# Editing an antibody against a plant BolA-like protein

The target is a BolA-like protein, or possibly one domain of it, from the Pentapetalae group of flowering plants. The binder is an antibody Fv, with a heavy chain (HC) and a light chain (LC). All structures and binding effects here are computed, not measured.

Target sequence: MKMKEQVESSLRAKLNPSHLEVVDMSGGCGAKFSIVIVTEQFEGKRLLERHRMVNGALAEEMKEIHALSITKALTPEQWKQQQESEKPQAAA

Starting binder: VH: EVQLVESGGGLVQPGGSLRLSCAASGFTLTNYWMHWVRQAPGKGLEWVASIISRVGYTSYADSVKGRFTISADTSKNTAYLQMNSLRAEDTAVYYCARALGTVTSSGSSSGAFGYWGQGTLVTVSS VL: DIQMTQSPSSLSASVGDRVTITCRASQSIDNYLAWYQQKPGKAPKLLIYSASTLQSGVPSRFSGSRSGTDFTLTISSLQPEDFATYYCQQGYDGWTFGQGTKVEIK

The site spans K2, the helical residues K4, E5 and E8, and a strand from E21 to D24. It continues through the loop from M25 to C29 and into a strand carrying K32 and S34. Binder residues are always marked HC or LC, and unmarked residues are the target's. Numbering runs sequentially along each chain rather than following an antibody scheme.

## Trial 1: HC R54Y and HC S110L

HC R54, in CDR-H2, forms a salt bridge with E21, while HC S110, in CDR-H3, grazes G27. With tyrosine and leucine in their places, predicted binding is weaker than the starting design's. The model cannot place this variant reliably. Losing the charge opposite E21 is a plausible cause, though either edit could be responsible.

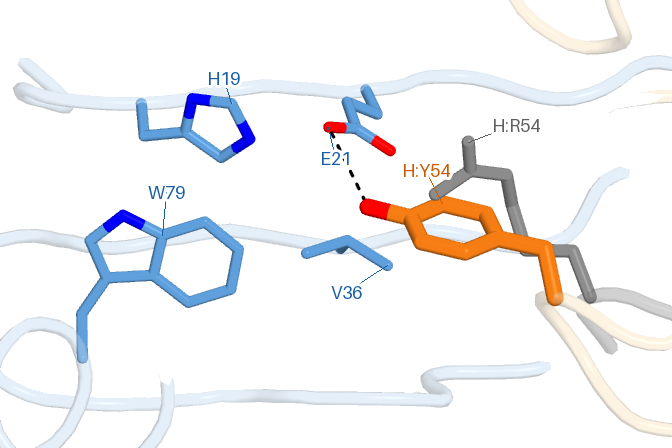
HC R54Y near target H19, E21, V36 and W79, with the old side chain gray, the new one orange and target residues blue. Each close-up shows one of several predicted models, with close polar atoms joined by dashes; the description keeps to bonds found in a majority of the models.

## Trial 2: HC T104L

HC T104, in CDR-H3, makes a backbone hydrogen bond with K4. Against the starting design, the leucine variant wins on predicted affinity and is carried forward.

The leucine packs against E21 in place of that bond. HC V55 gains contact with V23, while HC I52 loses M25. Glutamate has a nonpolar stem beneath its charged tip, and the longer leucine probably helps by covering it.

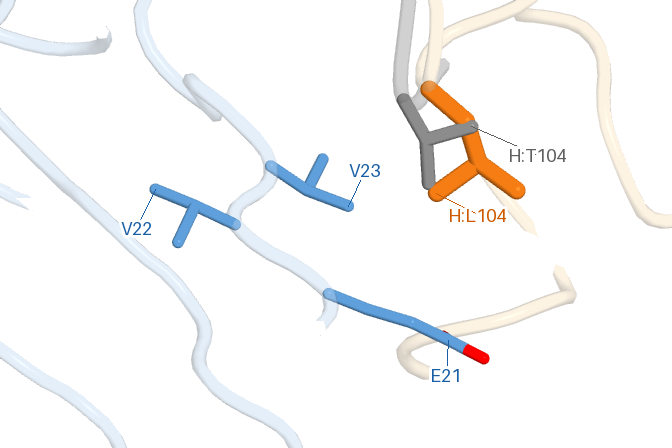
HC T104L beside target E21, V22 and V23.

## Trial 3: HC G107S and LC Y32F

HC G107, in CDR-H3, has no lasting target contact, and LC Y32, in CDR-L1, rests on G28. With serine and phenylalanine, the binder is a stronger predicted hit than the best design so far, and both edits stay.

The serine brushes K4, D24, G27 and G28. The phenylalanine packs on K2 as well as G28, and LC G91 gains a backbone hydrogen bond with G28. The ring may suit the lysine's hydrocarbon stem, and serine may steady its loop, but their contributions cannot be separated.

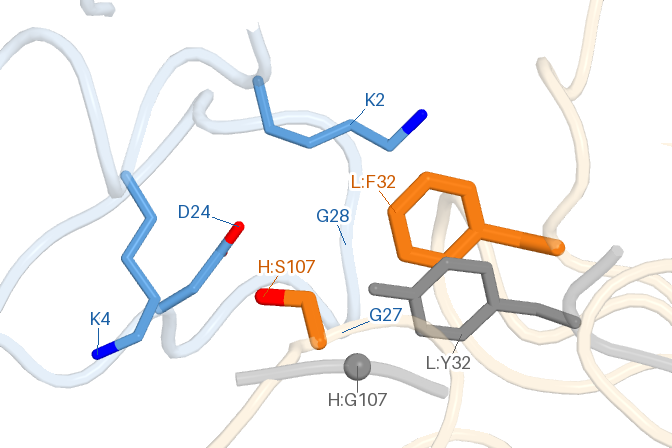
LC Y32F and HC G107S with target K2, K4, D24, G27 and G28.

## Trial 4: LC Y92H

LC Y92, in CDR-L3, packs on G28 and C29 and makes backbone hydrogen bonds with both. The model says histidine here weakens the interface, so the edit is dropped. The bonds and the C29 contact survive, but packing on G28 goes. A smaller, more polar ring probably covers this loop less well.

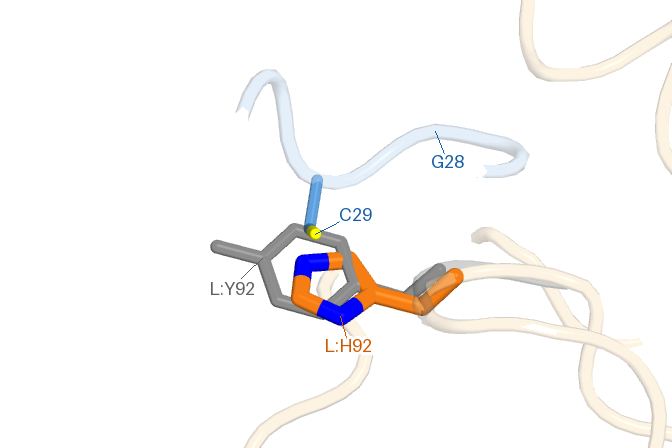
LC Y92H beside target G28 and C29.

## Trial 5: HC Y57E and LC F32W

HC Y57, in CDR-H2, packs on M25 and hydrogen-bonds to K32, while LC F32 lies against K2 and G28. Given glutamate and tryptophan, the binder is predicted to bind far less readily than the best design so far. No dependable pose emerges. Glutamate may be a poor partner for the greasy M25, or tryptophan may be too bulky.

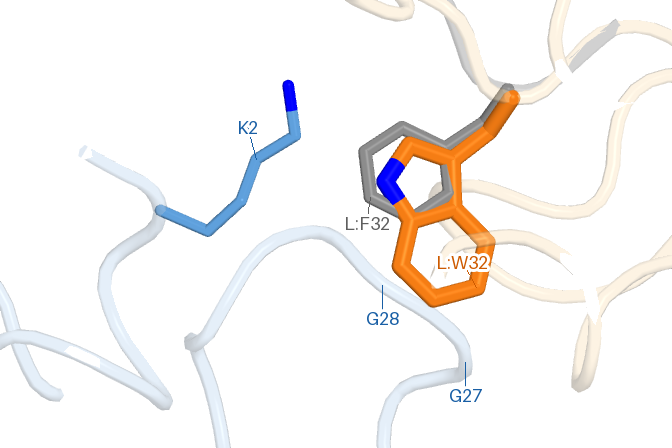
LC F32W, with the variant overlaid on the earlier design's pose, near target K2, G27 and G28.

## Trial 6: HC Y57R and LC N31G

Arginine replaces HC Y57, the ring against M25, and glycine replaces LC N31, which lightly touches K2. With these edits, modelled binding appears greatly diminished, and the binder's placement is uncertain. Both charged replacements of HC Y57 have now fared badly, suggesting that M25 prefers the ring, although each came with a second edit.

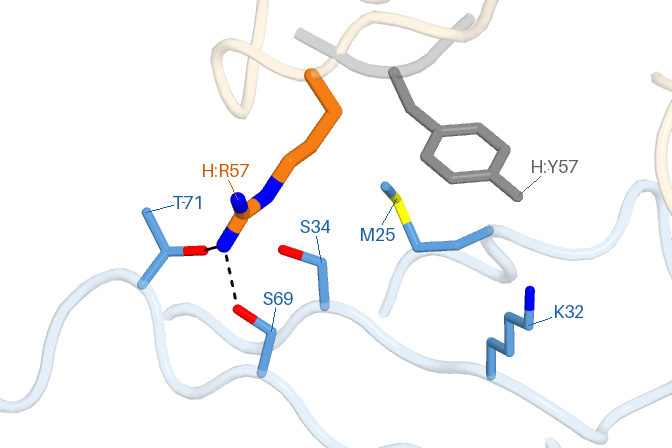
HC Y57R among target M25, K32, S34, S69 and T71.

## Trial 7: HC W33D and LC D30V

HC W33, in CDR-H1, packs on M25. LC D30, in CDR-L1, lies against K2 and forms a salt bridge with it. The aspartate and valine variant has much weaker predicted binding than the best design so far, and no convincing pose. It puts a charge beside methionine and removes one beside lysine, and either mismatch could explain the loss.

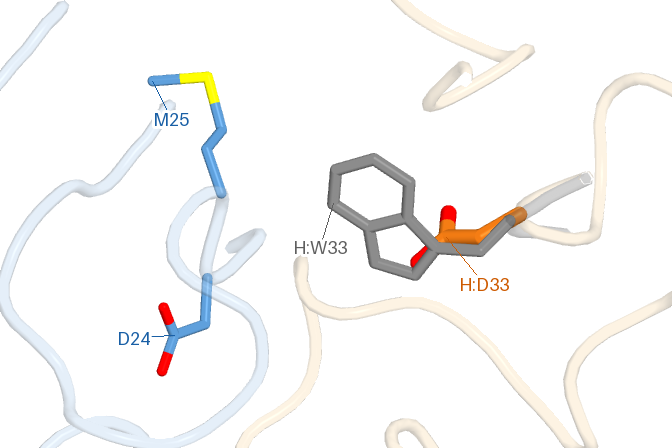
HC W33D, with the variant overlaid on the earlier design's pose, near target D24 and M25.

## Trial 8: HC S105Y and LC G91V

HC S105, in CDR-H3, skims K4, and LC G91, in CDR-L3, makes a backbone hydrogen bond with G28. Against the best design so far, the tyrosine and valine variant loses on predicted affinity.

The tyrosine still only skims K4. The valine grazes G27 and G28 without the bond, and LC Y92 stops packing on G28. Valine branches close to the backbone, which may disturb the fit between the loops.

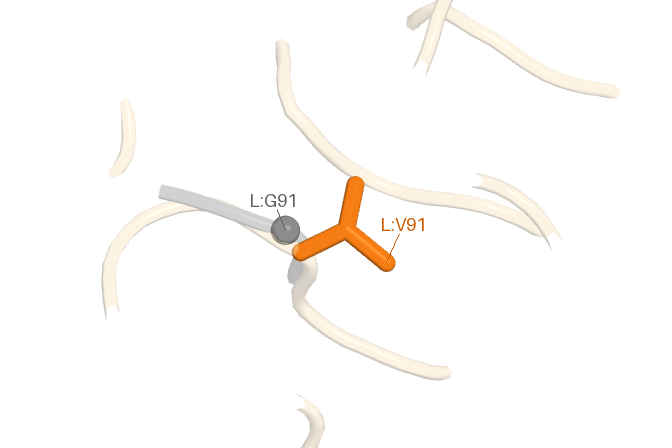
LC G91V, with no target residue close enough to be drawn.

## Trial 9: LC F32D and LC Y92F

LC F32 covers K2 and G28, while LC Y92 grips G28 and C29. With aspartate and phenylalanine, respectively, the binder is a comparable predicted hit to the best design so far, which stays in place.

The aspartate trades packing for a salt bridge with K2, perhaps an even exchange. The phenylalanine keeps all of the tyrosine's contacts, suggesting that the hydroxyl matters little.

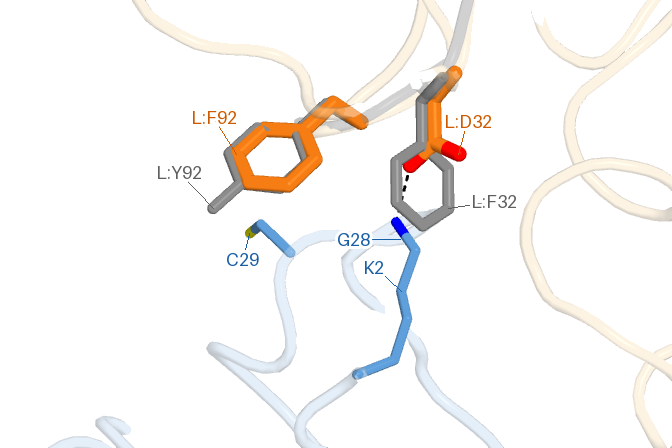
LC Y92F and LC F32D with target K2, G28 and C29.

## Trial 10: HC S107A and LC Y92E

HC S107 lightly touches K4, D24, G27 and G28, and LC Y92 holds G28 and C29. The model says alanine and glutamate here severely weaken the interface, and it finds no reliable pose. Swapping a ring for a charge against an uncharged loop is the likelier cause, though the lost serine hydroxyl may contribute.

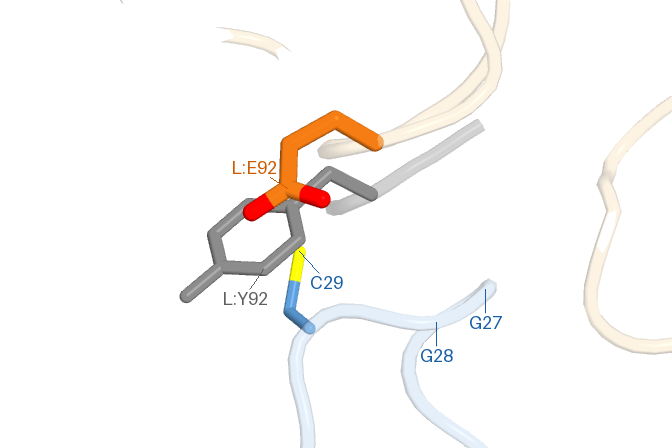
LC Y92E near target G27, G28 and C29.

## Trial 11: HC S110Q and LC G91R

HC S110 has no steady target contact at this point, and LC G91 bonds to G28 through its backbone. With glutamine and arginine, the binder is predicted to bind more readily than the best design so far. Both edits are carried forward.

The arginine keeps the G28 bond and adds a hydrogen bond to the backbone of G27, while the glutamine just reaches K4. HC L104 gains a backbone hydrogen bond with K4, and HC S107 packs on K2 and makes a backbone hydrogen bond with E5, although LC Y92 loses its packing on G28. Unlike valine, arginine is slender near its base and has a polar tip, which may suit an exposed backbone. Still, the credit belongs to the pair.

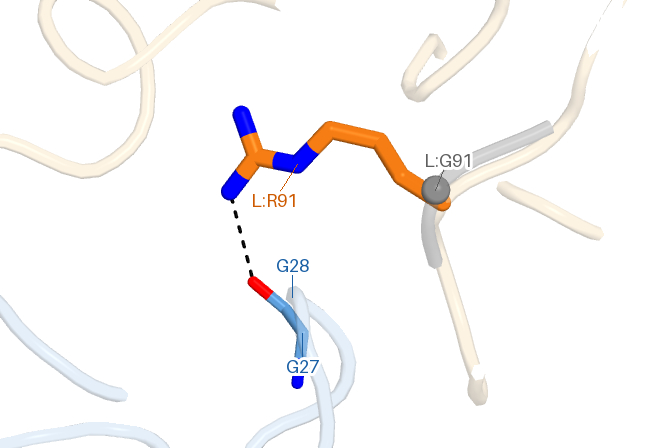
LC G91R beside target G27 and G28.

## Trial 12: LC F32M

Methionine replaces LC F32, the ring against K2 and G28. With this edit, modelled binding appears diminished relative to the best design so far. The methionine packs on the same two residues, so the contacts do not explain the drop.

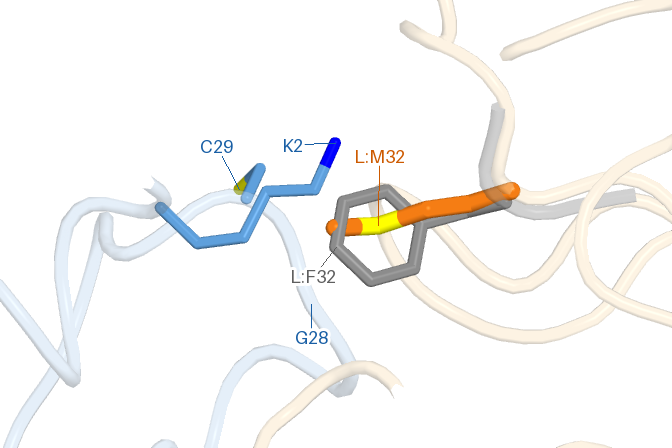
LC F32M with target K2, G28 and C29.

## Trial 13: HC W33H and LC D30I

HC W33 sits against M25, and LC D30 pairs with K2. The histidine and isoleucine variant has far weaker predicted binding than the best design so far, with no trustworthy pose. As in trial 7, the large ring and the salt bridge go together, so neither loss can be singled out.

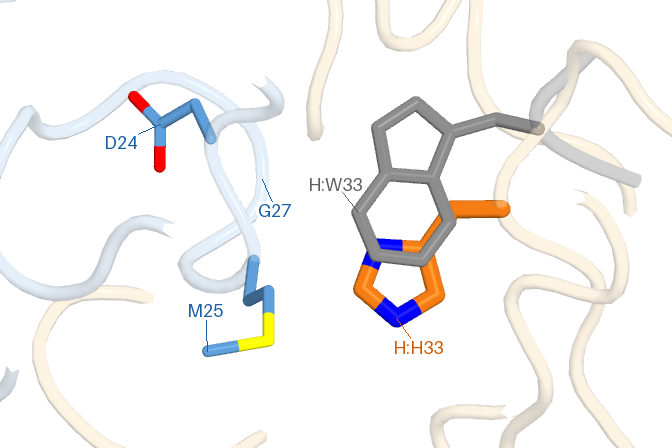
HC W33H near target D24, M25 and G27.

## Trial 14: HC W33I and HC S106R

HC W33 packs on M25, while HC S106, in CDR-H3, brushes K4 and E5. Against the best design so far, the isoleucine and arginine variant loses heavily on predicted affinity.

The isoleucine only grazes G27, and the arginine only grazes E5. HC L104 and HC S107 lose their holds on K4, K2 and E5. HC I52 picks up V23 and HC S105 bonds to K4, apparently without compensating. LC D30 is unchanged this time, which strengthens the case that M25 needs the tryptophan, though the arginine may also unsettle CDR-H3.

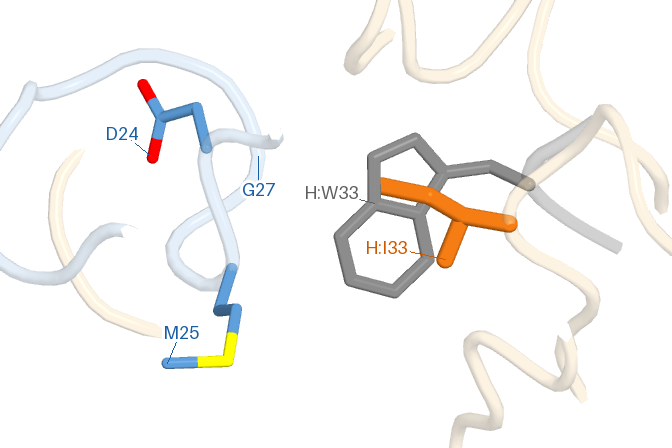
HC W33I near target D24, M25 and G27.

## Trial 15: LC F32G

Glycine removes the side chain of LC F32, which packs on K2 and G28. The result is a far weaker predicted hit than the best design so far. The glycine makes no lasting target contact, and HC S107 lets go of K2 and E5. The ring may therefore help position the target for the heavy chain too.

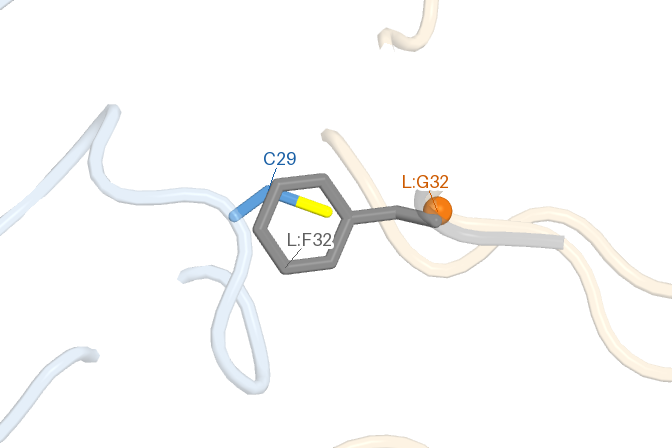
LC F32G near target C29, with the old binder overlaid on the new pose.

## Trial 16: LC F32S

Serine now replaces LC F32 against K2 and G28. The model says this greatly weakens the interface. The serine hardly reaches K2, LC N31 loses a hydrogen bond to K2, and LC Y92 loses its backbone bond with G28. Serine probably offers too little, having neither the ring's surface nor aspartate's charge.

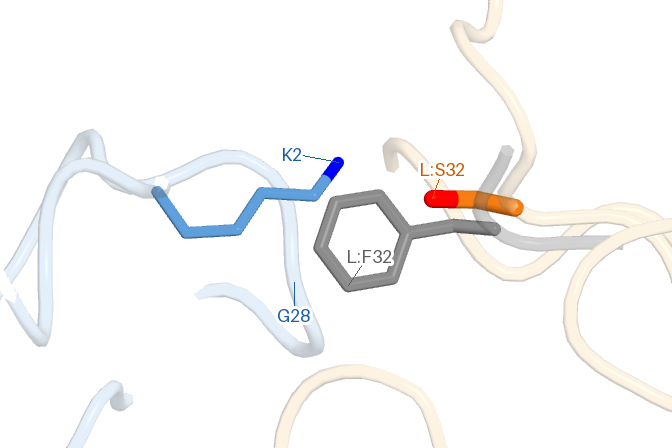
LC F32S with target K2 and G28.

## Trial 17: HC L104K and LC Y92T

HC L104 packs on E21 and makes a backbone hydrogen bond with K4. LC Y92 packs on C29 and bonds to the backbone of G28 and C29. With lysine and threonine, the binder is predicted to bind far less readily than the best design so far, and no pose is dependable. Lysine might have paired with E21, but any benefit seems outweighed by losing the leucine, the ring or both.

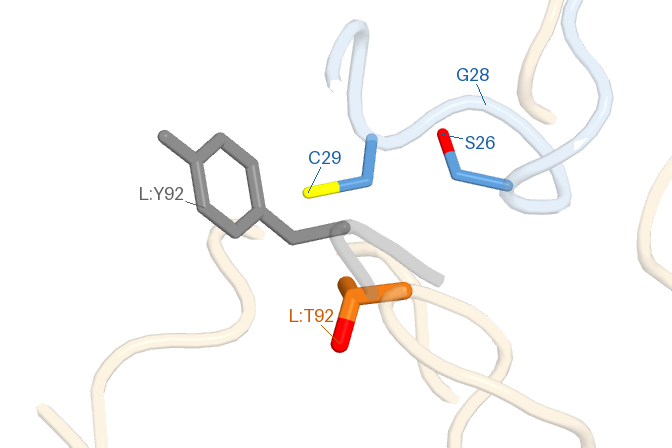
LC Y92T near target S26, G28 and C29.

## What this target wants

The best design overall comes from trial 11 and carries HC T104L, HC G107S, HC S110Q, LC Y32F and LC G91R. Its interface is confidently modelled, and its predicted binding is far stronger than the starting design's.

Final binder: VH: EVQLVESGGGLVQPGGSLRLSCAASGFTLTNYWMHWVRQAPGKGLEWVASIISRVGYTSYADSVKGRFTISADTSKNTAYLQMNSLRAEDTAVYYCARALGTVLSSSSSQGAFGYWGQGTLVTVSS VL: DIQMTQSPSSLSASVGDRVTITCRASQSIDNFLAWYQQKPGKAPKLLIYSASTLQSGVPSRFSGSRSGTDFTLTISSLQPEDFATYYCQQRYDGWTFGQGTKVEIK

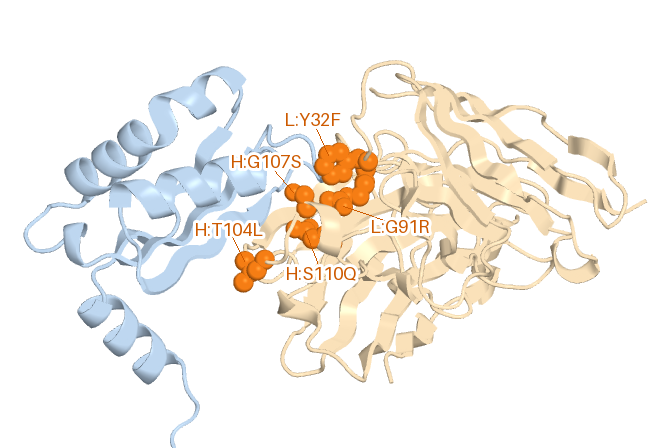
The final complex, with the target pale blue, the binder pale orange and side chains that differ from the start shown as orange spheres.

Along the strand and around M25, the predictions favor nonpolar cover. HC W33 and HC Y57 supply large rings against M25, joined by HC I52 and HC V55, while HC V103 covers V23. E21 takes both packing from HC L104 and a salt bridge from HC R54.

At the loop from S26 to C29, they favor backbone hydrogen bonds from LC R91, LC Y92 and LC G94. LC position 91 suits a long polar side chain that reaches G27, and LC position 92 suits tyrosine or, apparently, phenylalanine.

Around K2, they favor an acid at LC position 30 and phenylalanine at LC position 32, where aspartate may be an alternative. The small, polar HC S107 links K2 and E5.

The clearest things to avoid, each tested alone, are glycine, serine or methionine at LC position 32 and histidine at LC position 92. Paired edits also argue against shrinking HC W33, putting a charge at HC position 57, removing the charges of HC R54 or LC D30, placing valine at LC position 91 and giving up the ring of LC Y92.